Replacements in an antibody Fv against a Pelagicoccus N-acetyltransferase, round by round

The target is an N-acetyltransferase from Pelagicoccus; the sequence used may be one domain of it.

Target sequence: MNNSPVPVLHDAAACKFYTDDGAYLLYSRESDILRIEHVFVPDHLRGQSLAAHLVKQAVAYSDSIGTKVRPICSYAKAFLERSPELHKSIVAPSPPGTPQSDFAGQT

Starting Fv, VH then VL, each chain numbered sequentially from its first residue: VH: QVQLVESGGGVVQPGRSLRLSCAASGFTFSSYGMHWVRQTTGKGLEWVAIIFAKGSVKYYADSVKGRLTISRDNSKNTLYLQMNSLRVEDTALYYCARAQTKRRSPADAFDIWGQGTMVTVSS VL: DIQMTQSPSTLSASVGDRVTITCRASQSVYKLLAWYQQKPGKAPNLLIYKASTLQSGVPSRFSGSGSGTEFTLTISSLQPDDFATYYCQQGDGYSTFGQGTRVEIK

Co-folded model of the target and the binder:
């Protein structure tokens, strides 16, 4: 299996991280929060590494611009919950009554 | 003036092949992803395939995988659809369409369409 | 495959009416939704992309809204030029279209 990293490109004007093979992550910005809204990976490239690479790039970008990440997309939410090394970069849970994020990501 | 013109449609029997062409003019063809979309009275518009600007990345609707092949020749500003093992349900008006943005994206709206070329598959 | 369901299939309306067409996706497509107008014998014409952004040259009586699985195209005051068939299209990854909504003169 080839484990070479796939280059992740950033189009800041479109609020998008993407790869040459058509995987992408869409985000939006709300004040000091970078919201990871959606992730898509082509069917034949599905595995945890490509979507994870996209999320990691969005988190690194968020750090570089002084924001915190809020995972809206269900994939990003699950991935970040299992990535304690990234918890400093995500928005701390709000007090009781926090709105649920239930948007499903790409399968 | 931005224009897409399809050709190569016709009447063929099931199991036969056809090759459709789409000639592009008035824009930098090699900078855009291109799509085929087909239309029937019964099903309306149905997306068929995308080819990315460089031509190496392609995706297909499940209904056509393994039978239809999208390709492009950027030196001739031409998009192609090779249609093999044609079925009656492939009968449709076939449009080529331009992805709205220049950036690499599998999903986009289609801002330029041709007028279509008719493919009829019947015994 | 993401299935797109439009409603209604046919809509009769008069000039000046407010017209609303809905499109439902079988799973979330975020805001990756476009609307097209098509007249007989013509190719589709892009009206709205990213759920709510008007394409250049489209009259402001057209508007779009929605995110996720539910989307709406609204024509605030129907004009004679607006009698046509309208399609939604999801652009999340692979593309799919709704079945179409024909807007007819009453």
């Amino acid at each position: 299996m080839n484990n070479s990293p796939v280059p992740v490109l950033h189009d800041a004007a479109a609020c998008k991280f993407y790869t040459d093979d058509g995987a992408y992550l869409l985000y939006s910005r709300e004040s000091d929060i970078l919201r990871i809204e959606h992730v898509f990976v082509p069917d034949h490239l599905r595995g945890q590494s490509l979507a994870a690479h996209l999320v990691k790039q969005a988190v690194a970008y968020s750090d570089s611009i002084g924001t915190k990440v809020r995972p809206i997309c269900s994939y990003a939410k699950a991935f970040l919950e299992r990535s304690p090394e990234l918890h400093k970069s995500i928005v701390a849970p709000s007090p009781p009554g926090t709105p649920q994020s239930d948007f499903a990501g790409q399968t | 003036q931005v224009q897409l013109v399809e050709s190569g449609g016709g009447v063929v029997q099931p199991g036969r092949s056809l090759r459709l062409s789409c000639a592009a003019s008035g824009f930098t063809f090699s900078s855009y992803g291109m799509h085929w979309v087909r239309q029937t009275t019964g099903k309306g518009l149905e997306w068929v395939a995308i080819i990315f600007a460089k031509g190496s990345v392609k995706y297909y609707a499940d209904s056509v995988k393994g039978r239809l092949t999208i390709s492009r020749d950027n030196s001739k500003n031409t998009l192609y659809l090779q249609m093999n093992s044609l079925r009656v349900e492939d009968t449709a008006l076939y449009y080529c369409a331009r992805a709205q943005t220049k950036r690499r994206s599998p999903a986009d709206a289609f801002d330029i369409w041709g007028q279509g070329t008719m493919v009829t598959v019947s015994s | 495959d993401i299935q797109m369901t439009q409603s209604p299939s046919t809509l009769s309306a008069s000039v000046g009416d407010r017209v609303t067409i809905t499109c439902r996706a079988s799973q979330s497509v975020y805001k990756l939704l476009a609307w097209y107008q098509q007249k007989p014998g013509k190719a589709p014409n892009l009206l709205i992309y990213k759920a709510s952004t008007l394409q250049s040259g489209v009259p402001s009586r057209f508007s779009g809204s929605g995110s996720g699985t539910e989307f709406t195209l609204t024509i605030s005051s129907l004009q004679p030029d607006d009698f046509a068939t309208y399609y939604c299209q999801q652009g999340d990854g692979y593309s799919t279209f709704g079945q179409g909504t024909r807007v007819e003169i009453k």

Every structure and every binding outcome below is computed by structure prediction; none of it has been measured.

Round 1. The replacement is VH Ala107Glu, in CDR-H3. According to the structural model, it increases binding to the target. In the starting design, VH Ala107 has no steady contact with the target. Glu107 forms a salt bridge with target Lys16 and packs against target Tyr24. One contact goes the other way: VH Arg103 loses its salt bridge with target Asp11. The likely reason for the gain is charge, since an acidic side chain now sits beside a basic one. VH Glu107 joins the baseline.

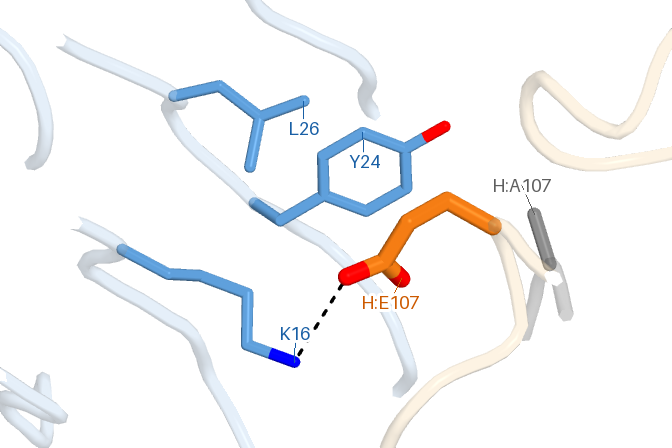
Close-up of VH Ala107Glu with target Lys16, Tyr24 and Leu26; the old side chain is gray, the new one orange and the target's residues blue. In every panel, a dashed line is a polar contact in that particular model; the text counts only contacts that most of the models share.

Round 2. The replacement is VL Tyr94Gly, in CDR-L3. Assuming the binder acquires it, the complex with the target is predicted to be less stable. In the baseline, VL Tyr94 packs on target Phe40 and Asp43, and its side chain hydrogen-bonds to the backbone of Asp43. Glycine has no side chain to do either job, and the model shows no steady contact from it. Elsewhere, VH Arg104 no longer packs on target Tyr18, nor VH Pro106 on target Gly22. Losing the side chain's contacts may explain the drop. VL Tyr94 stays.

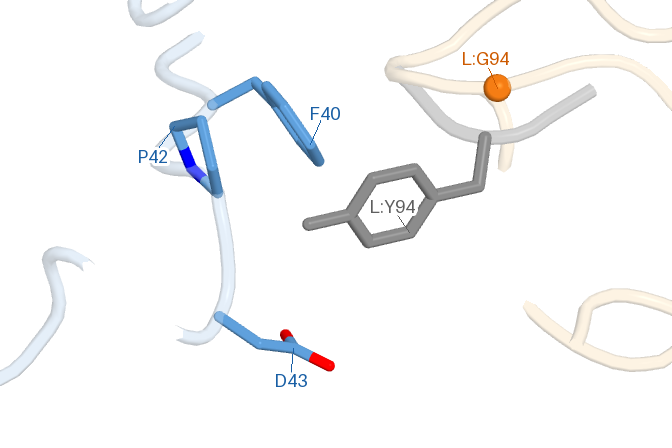
Close-up of VL Tyr94Gly with target Phe40, Pro42 and Asp43.

Round 3. The replacement is VH Tyr59Glu, in CDR-H2. The variant's predicted binding to the target falls far short of the baseline. VH Tyr59 packs on target Pro42 and His44, while its side chain hydrogen-bonds to the backbone of target Asp21. Glu59 keeps only a hydrogen bond to His44, and VH Arg104 again loses its packing on target Tyr18. My inference is that one polar contact can't make up for the lost aromatic surface. The baseline keeps VH Tyr59.

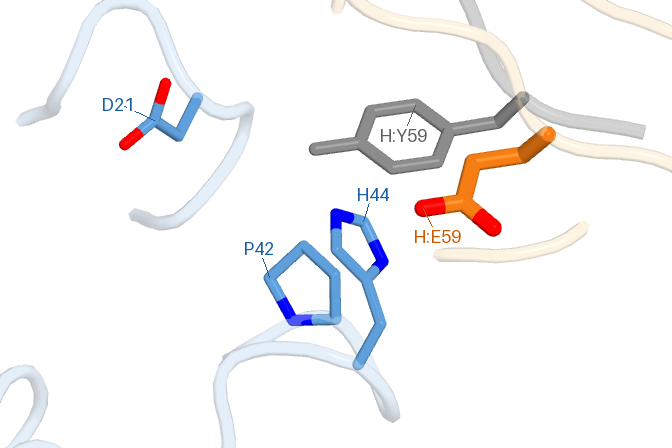
Close-up of VH Tyr59Glu with target Asp21, Pro42 and His44.

Round 4. Two replacements come together: VH Ala53Ile + Pro106Phe, the first in CDR-H2 and the second in CDR-H3. Predicted change in binding for the pair: an increase. VH Pro106 packs on target Gly22 and Tyr24. Phe106 keeps both and adds target Phe40, which probably suits a larger aromatic side chain. Position 53 has no steady target contact as either alanine or isoleucine, and VH Arg104 loses its packing on target Tyr18. The contacts point towards Phe106, but neither replacement is tested alone, so the credit stays shared. Both enter the baseline.

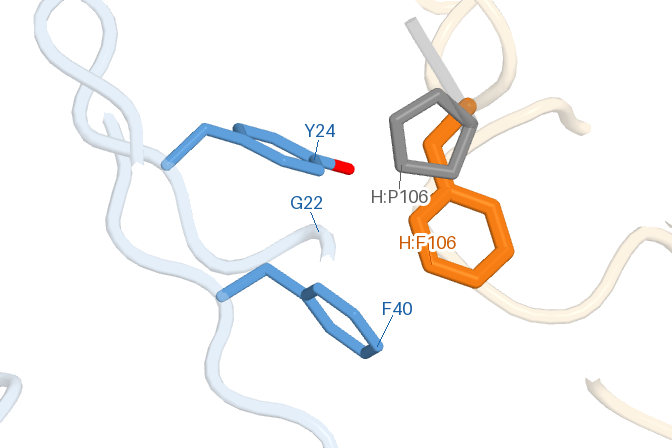
Close-up of VH Pro106Phe with target Gly22, Tyr24 and Phe40.

Round 5. The replacement is VL Ser28Gly, in CDR-L1. Compared with the baseline, it is predicted to produce about equivalent binding. VL Ser28 only grazes target His38, and Gly28 does the same. With so little contact to begin with, removing a small polar side chain probably has little to disturb. It isn't carried forward, so VL Ser28 remains.

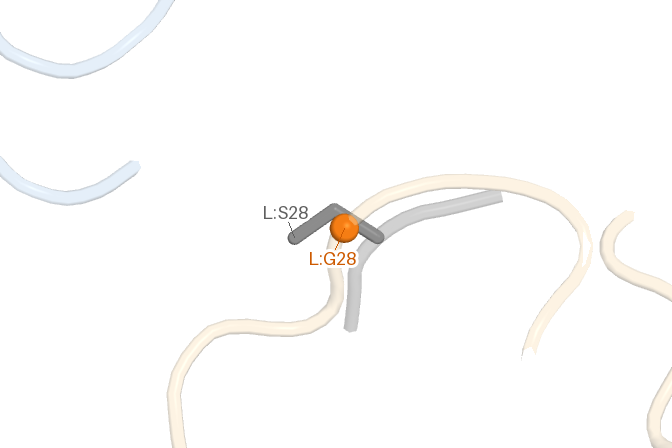
Close-up of VL Ser28Gly, with no target residue close enough to be drawn.

Round 6. The replacement is VL Gly93Trp, in CDR-L3. According to the structural model, it greatly decreases binding to the target. VL Gly93 contributes through its backbone, which hydrogen-bonds to target Tyr24. The prediction doesn't settle on a reliable placement for the tryptophan variant, so there are no new contacts to interpret. Size is the plausible culprit: the largest natural side chain replaces the smallest residue at a spot that works through its backbone. VL Gly93 stays in the baseline.

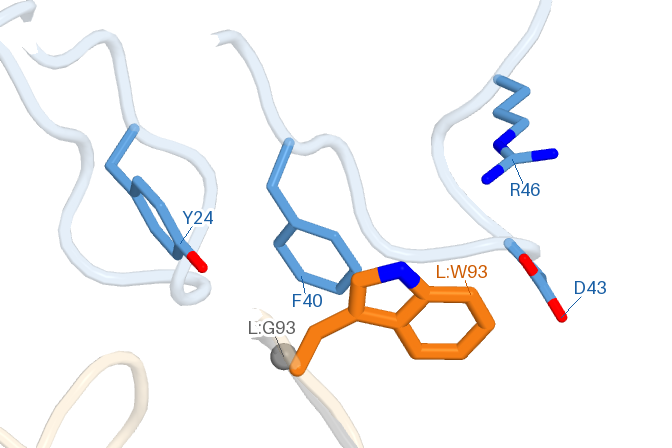
Close-up of VL Gly93Trp, laid onto the earlier design's pose, with target Tyr24, Phe40, Asp43 and Arg46.

Round 7. This one pairs VH Tyr59Val + VL Tyr94Lys. Assuming the binder acquires both, the complex is predicted to be much less stable. VH Val59 makes no steady contact, giving up the packing on target Pro42 and His44 and the hydrogen bond to the backbone of Asp21. VL Lys94 trades tyrosine's packing on target Phe40 and its hydrogen bond to the backbone of Asp43 for a salt bridge with Asp43. Opposite charges meet there, yet that evidently doesn't rescue the pair. The loss of VH Tyr59 is a reasonable suspect given round 3, but the two effects aren't separated. Both tyrosines stay.

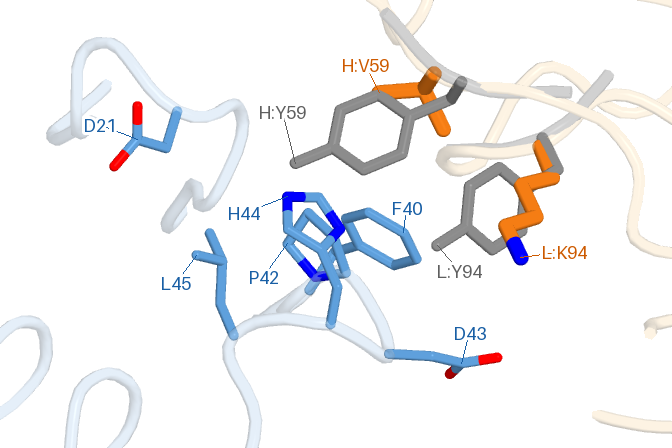
Close-up of VH Tyr59Val and VL Tyr94Lys with target Asp21, Phe40, Pro42, Asp43, His44 and Leu45.

Round 8. The replacements are VL Leu32Pro + Tyr94Met, in CDR-L1 and CDR-L3. The double variant's predicted binding is far weaker than the baseline's. VL Leu32 packs on target Tyr24 and Leu26, a greasy match, while VL Tyr94 holds its usual place by target Phe40 and Asp43. The model has no dependable pose for the variant, so neither new side chain can be assigned contacts. Proline's rigid ring may disturb the CDR-L1 loop, though the pairing leaves that unproven. The baseline is unchanged.

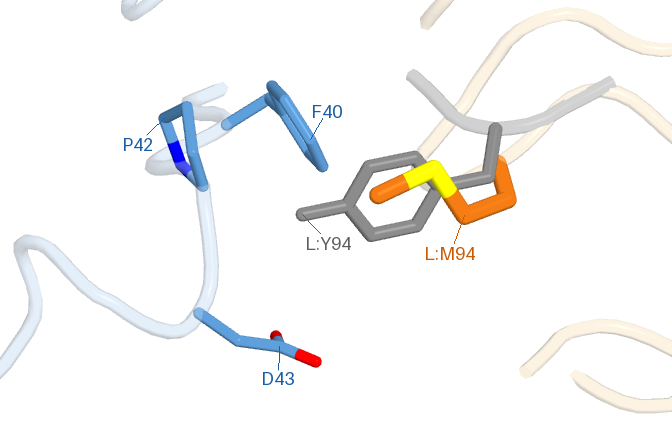
Close-up of VL Tyr94Met, laid onto the earlier design's pose, with target Phe40, Pro42 and Asp43.

Round 9. The replacement is VL Tyr94Thr, on its own this time. Predicted change in binding: essentially none. That is despite Thr94 making no steady contact, so the packing on target Phe40 and the hydrogen bond to the backbone of Asp43 both disappear. The contacts don't explain why this costs so little when Gly94 is predicted to be worse. Note that the glycine was tried before VH Ile53 and Phe106 were in place, so the two comparisons aren't quite like for like. VL Tyr94 is retained.

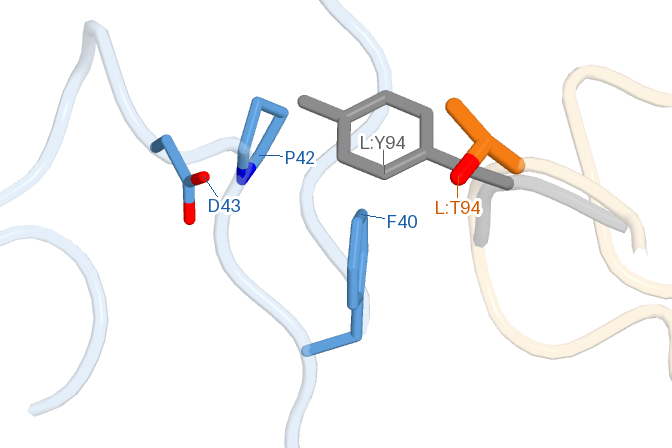
Close-up of VL Tyr94Thr with target Phe40, Pro42 and Asp43.

Round 10. The replacement is VL Gly91Leu, in CDR-L3. Compared with the baseline, it is predicted to produce tighter binding. The direct contacts give no explanation: both Gly91 and Leu91 merely brush target Tyr24, and no other contact is seen to change. An indirect effect within the binder is possible, but nothing here demonstrates one. VL Leu91 is carried forward.

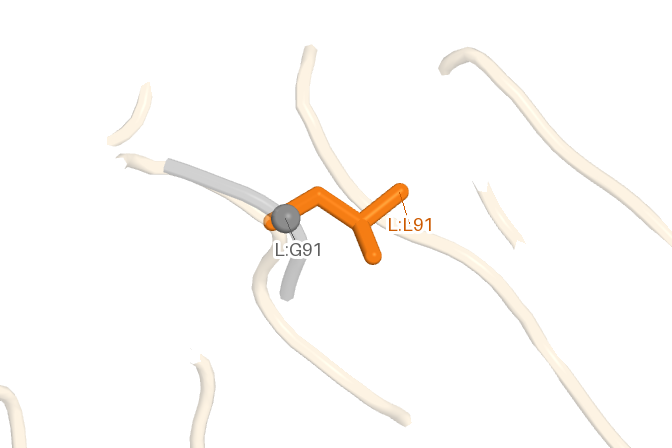
Close-up of VL Gly91Leu, with no target residue close enough to be drawn.

Round 11. The replacement is VL Ser28Thr, back in CDR-L1. According to the structural model, it leaves binding to the target about where it was. Thr28, like Ser28, has only a marginal contact with target His38. VH Glu107 loses its packing on target Tyr24, without a visible penalty in the prediction. Serine and threonine are both small and carry a hydroxyl, so a flat result at this lightly used position is unsurprising. VL Ser28 stays.

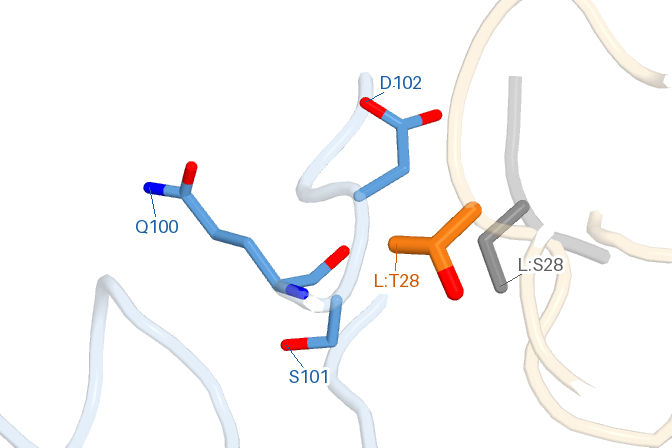
Close-up of VL Ser28Thr with target Gln100, Ser101 and Asp102.

Round 12. The replacement is VH Phe52Tyr, in CDR-H2. Assuming the binder acquires it, the complex is predicted to be less stable. Both aromatic rings pack on target Gly22, so the direct contact survives. VH Glu107 loses its packing on target Tyr24, but the same loss accompanies a flat result in round 11, so it is a weak explanation. The added hydroxyl makes the side chain more polar, which may suit this spot less well. VH Phe52 is kept.

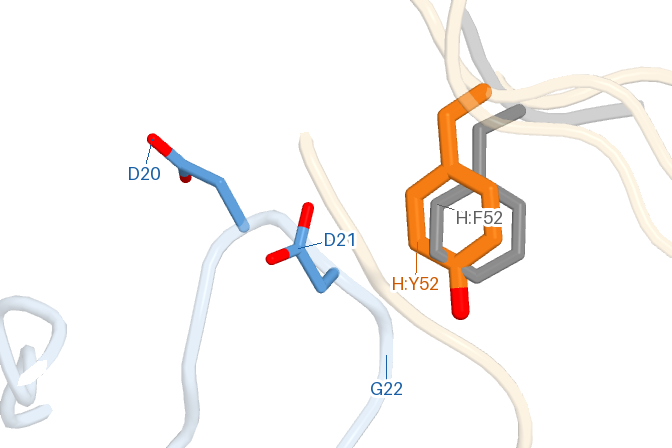
Close-up of VH Phe52Tyr with target Asp20, Asp21 and Gly22.

Round 13. The replacement is VL Tyr94Asn. The variant's predicted binding roughly matches the baseline. Tyrosine's packing on target Phe40 and Asp43 goes, as does its hydrogen bond to the backbone of Asp43, and Asn94 makes no steady contact in their place. This echoes Thr94: a small polar side chain seems to be tolerated here, though the contacts don't say why. VL Tyr94 remains in the baseline.

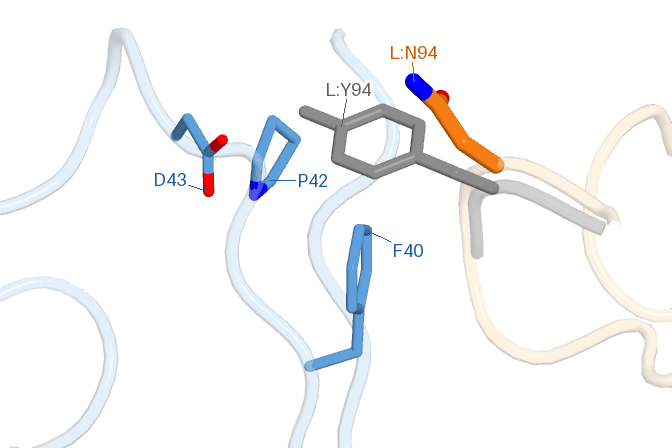
Close-up of VL Tyr94Asn with target Phe40, Pro42 and Asp43.

Round 14. The replacements are VH Glu107Trp + VL Tyr30Gly, in CDR-H3 and CDR-L1. Predicted change in binding for the pair: a large decrease. VH Glu107 supplies the salt bridge with target Lys16 and packs on Tyr24. VL Tyr30 packs on target Leu26, Glu37 and His38. No trustworthy pose emerges for the variant, so its contacts can't be read. Tryptophan carries no charge to pair with Lys16, and glycine offers no aromatic surface; either loss could matter, and they aren't separated. Both original residues stay.

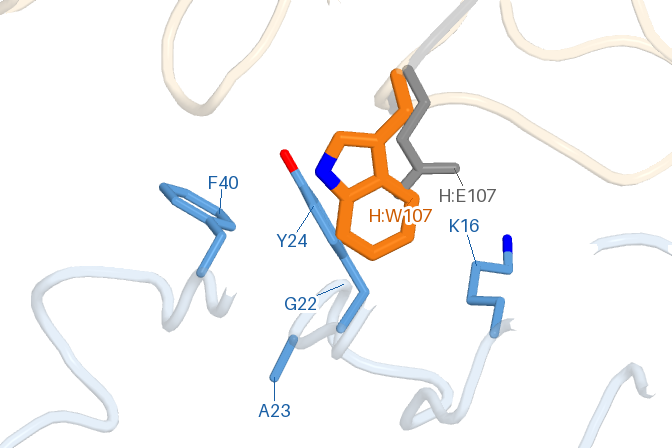
Close-up of VH Glu107Trp, laid onto the earlier design's pose, with target Lys16, Gly22, Ala23, Tyr24 and Phe40.

Round 15. The replacements are VH Arg104His + VL Asp92Asn, both in third CDR loops. Compared with the baseline, they are predicted to produce much looser binding. VH Arg104 sits near target Lys16, an unfavorable pairing of like charges, and His104 has no steady contact. VL Asp92 hydrogen-bonds to target Tyr24 and His38 and packs on His38; Asn92 keeps only the hydrogen bond to His38. The backbone hydrogen bond from VL Gly93 to target Tyr24 also goes. The weakened hold on Tyr24 is a likely contributor, but the share due to each replacement is unknown. Neither is adopted.

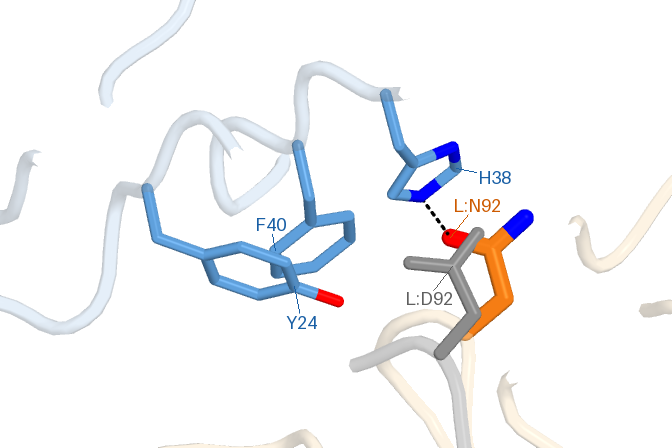
Close-up of VL Asp92Asn with target Tyr24, His38 and Phe40.

Round 16. The replacements are VL Ser28Asp + Tyr94His. According to the structural model, the pair greatly decreases binding to the target. Asp28 loses even the faint touch on target His38, and His94 makes no steady contact where tyrosine packs on Phe40 and Asp43 and hydrogen-bonds to the latter's backbone. VH gains some contacts: Phe52 packs on target Asp20, while Arg103 packs on Leu9 and forms a salt bridge with Asp20. Those gains don't offset the predicted loss, and the contacts don't fully explain its size. Asp28 does introduce a charge that glycine and threonine lack, but its effect isn't isolated. The baseline stands.

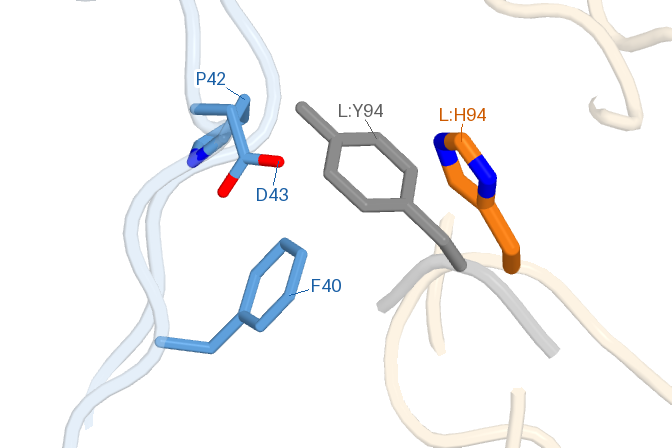
Close-up of VL Tyr94His with target Phe40, Pro42 and Asp43.

The overall best is therefore the design from round 10, carrying VH Ala53Ile, Pro106Phe and Ala107Glu plus VL Gly91Leu. Its predicted binding is far better than the starting design's.

Final Fv, VH then VL: VH: QVQLVESGGGVVQPGRSLRLSCAASGFTFSSYGMHWVRQTTGKGLEWVAIIFIKGSVKYYADSVKGRLTISRDNSKNTLYLQMNSLRVEDTALYYCARAQTKRRSFEDAFDIWGQGTMVTVSS VL: DIQMTQSPSTLSASVGDRVTITCRASQSVYKLLAWYQQKPGKAPNLLIYKASTLQSGVPSRFSGSGSGTEFTLTISSLQPDDFATYYCQQLDGYSTFGQGTRVEIK

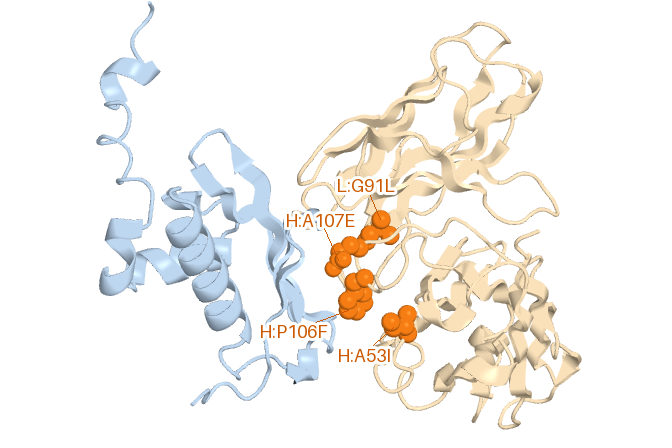
The whole final complex, with the target pale blue, the binder pale orange, and the side chains that differ from the start shown as orange spheres.

What does this target want from a binder? The predictions favor aromatic and greasy side chains around target Gly22, Tyr24, Leu26 and Phe40. VH Phe106 and VL Leu32 fill that role, with VH Phe52 on Gly22, where tyrosine is predicted to be worse. At VH 59, keep the tyrosine: it covers target Pro42 and His44 and reaches the backbone of Asp21. Glutamate alone is predicted to be far worse there, and valine fares badly too, though only in a pair.

Charge matters at target Lys16, where an acidic residue at VH 107 is favored over alanine. On the light chain, VL Asp92 and the backbone of VL Gly93 both hold target Tyr24. Avoid bulk at 93, and be wary of neutralizing 92, although that was tested only alongside another replacement. VL Tyr30 looks useful by its contacts with target Leu26, Glu37 and His38, with the same caveat.

VL 94 is more forgiving than its contacts suggest: threonine and asparagine roughly match tyrosine, while glycine is predicted to be worse. Lysine, methionine and histidine appear only in poor pairs, so they can't be judged individually. VL 28 tolerates glycine or threonine, with aspartate unresolved. Leucine at VL 91 is favored for reasons the contacts don't reveal, and isoleucine at VH 53 comes along with Phe106 without proof of its own value. If you are choosing what to protect first, the predictions favor VH Tyr59 and VL Gly93, where single replacements cost the most.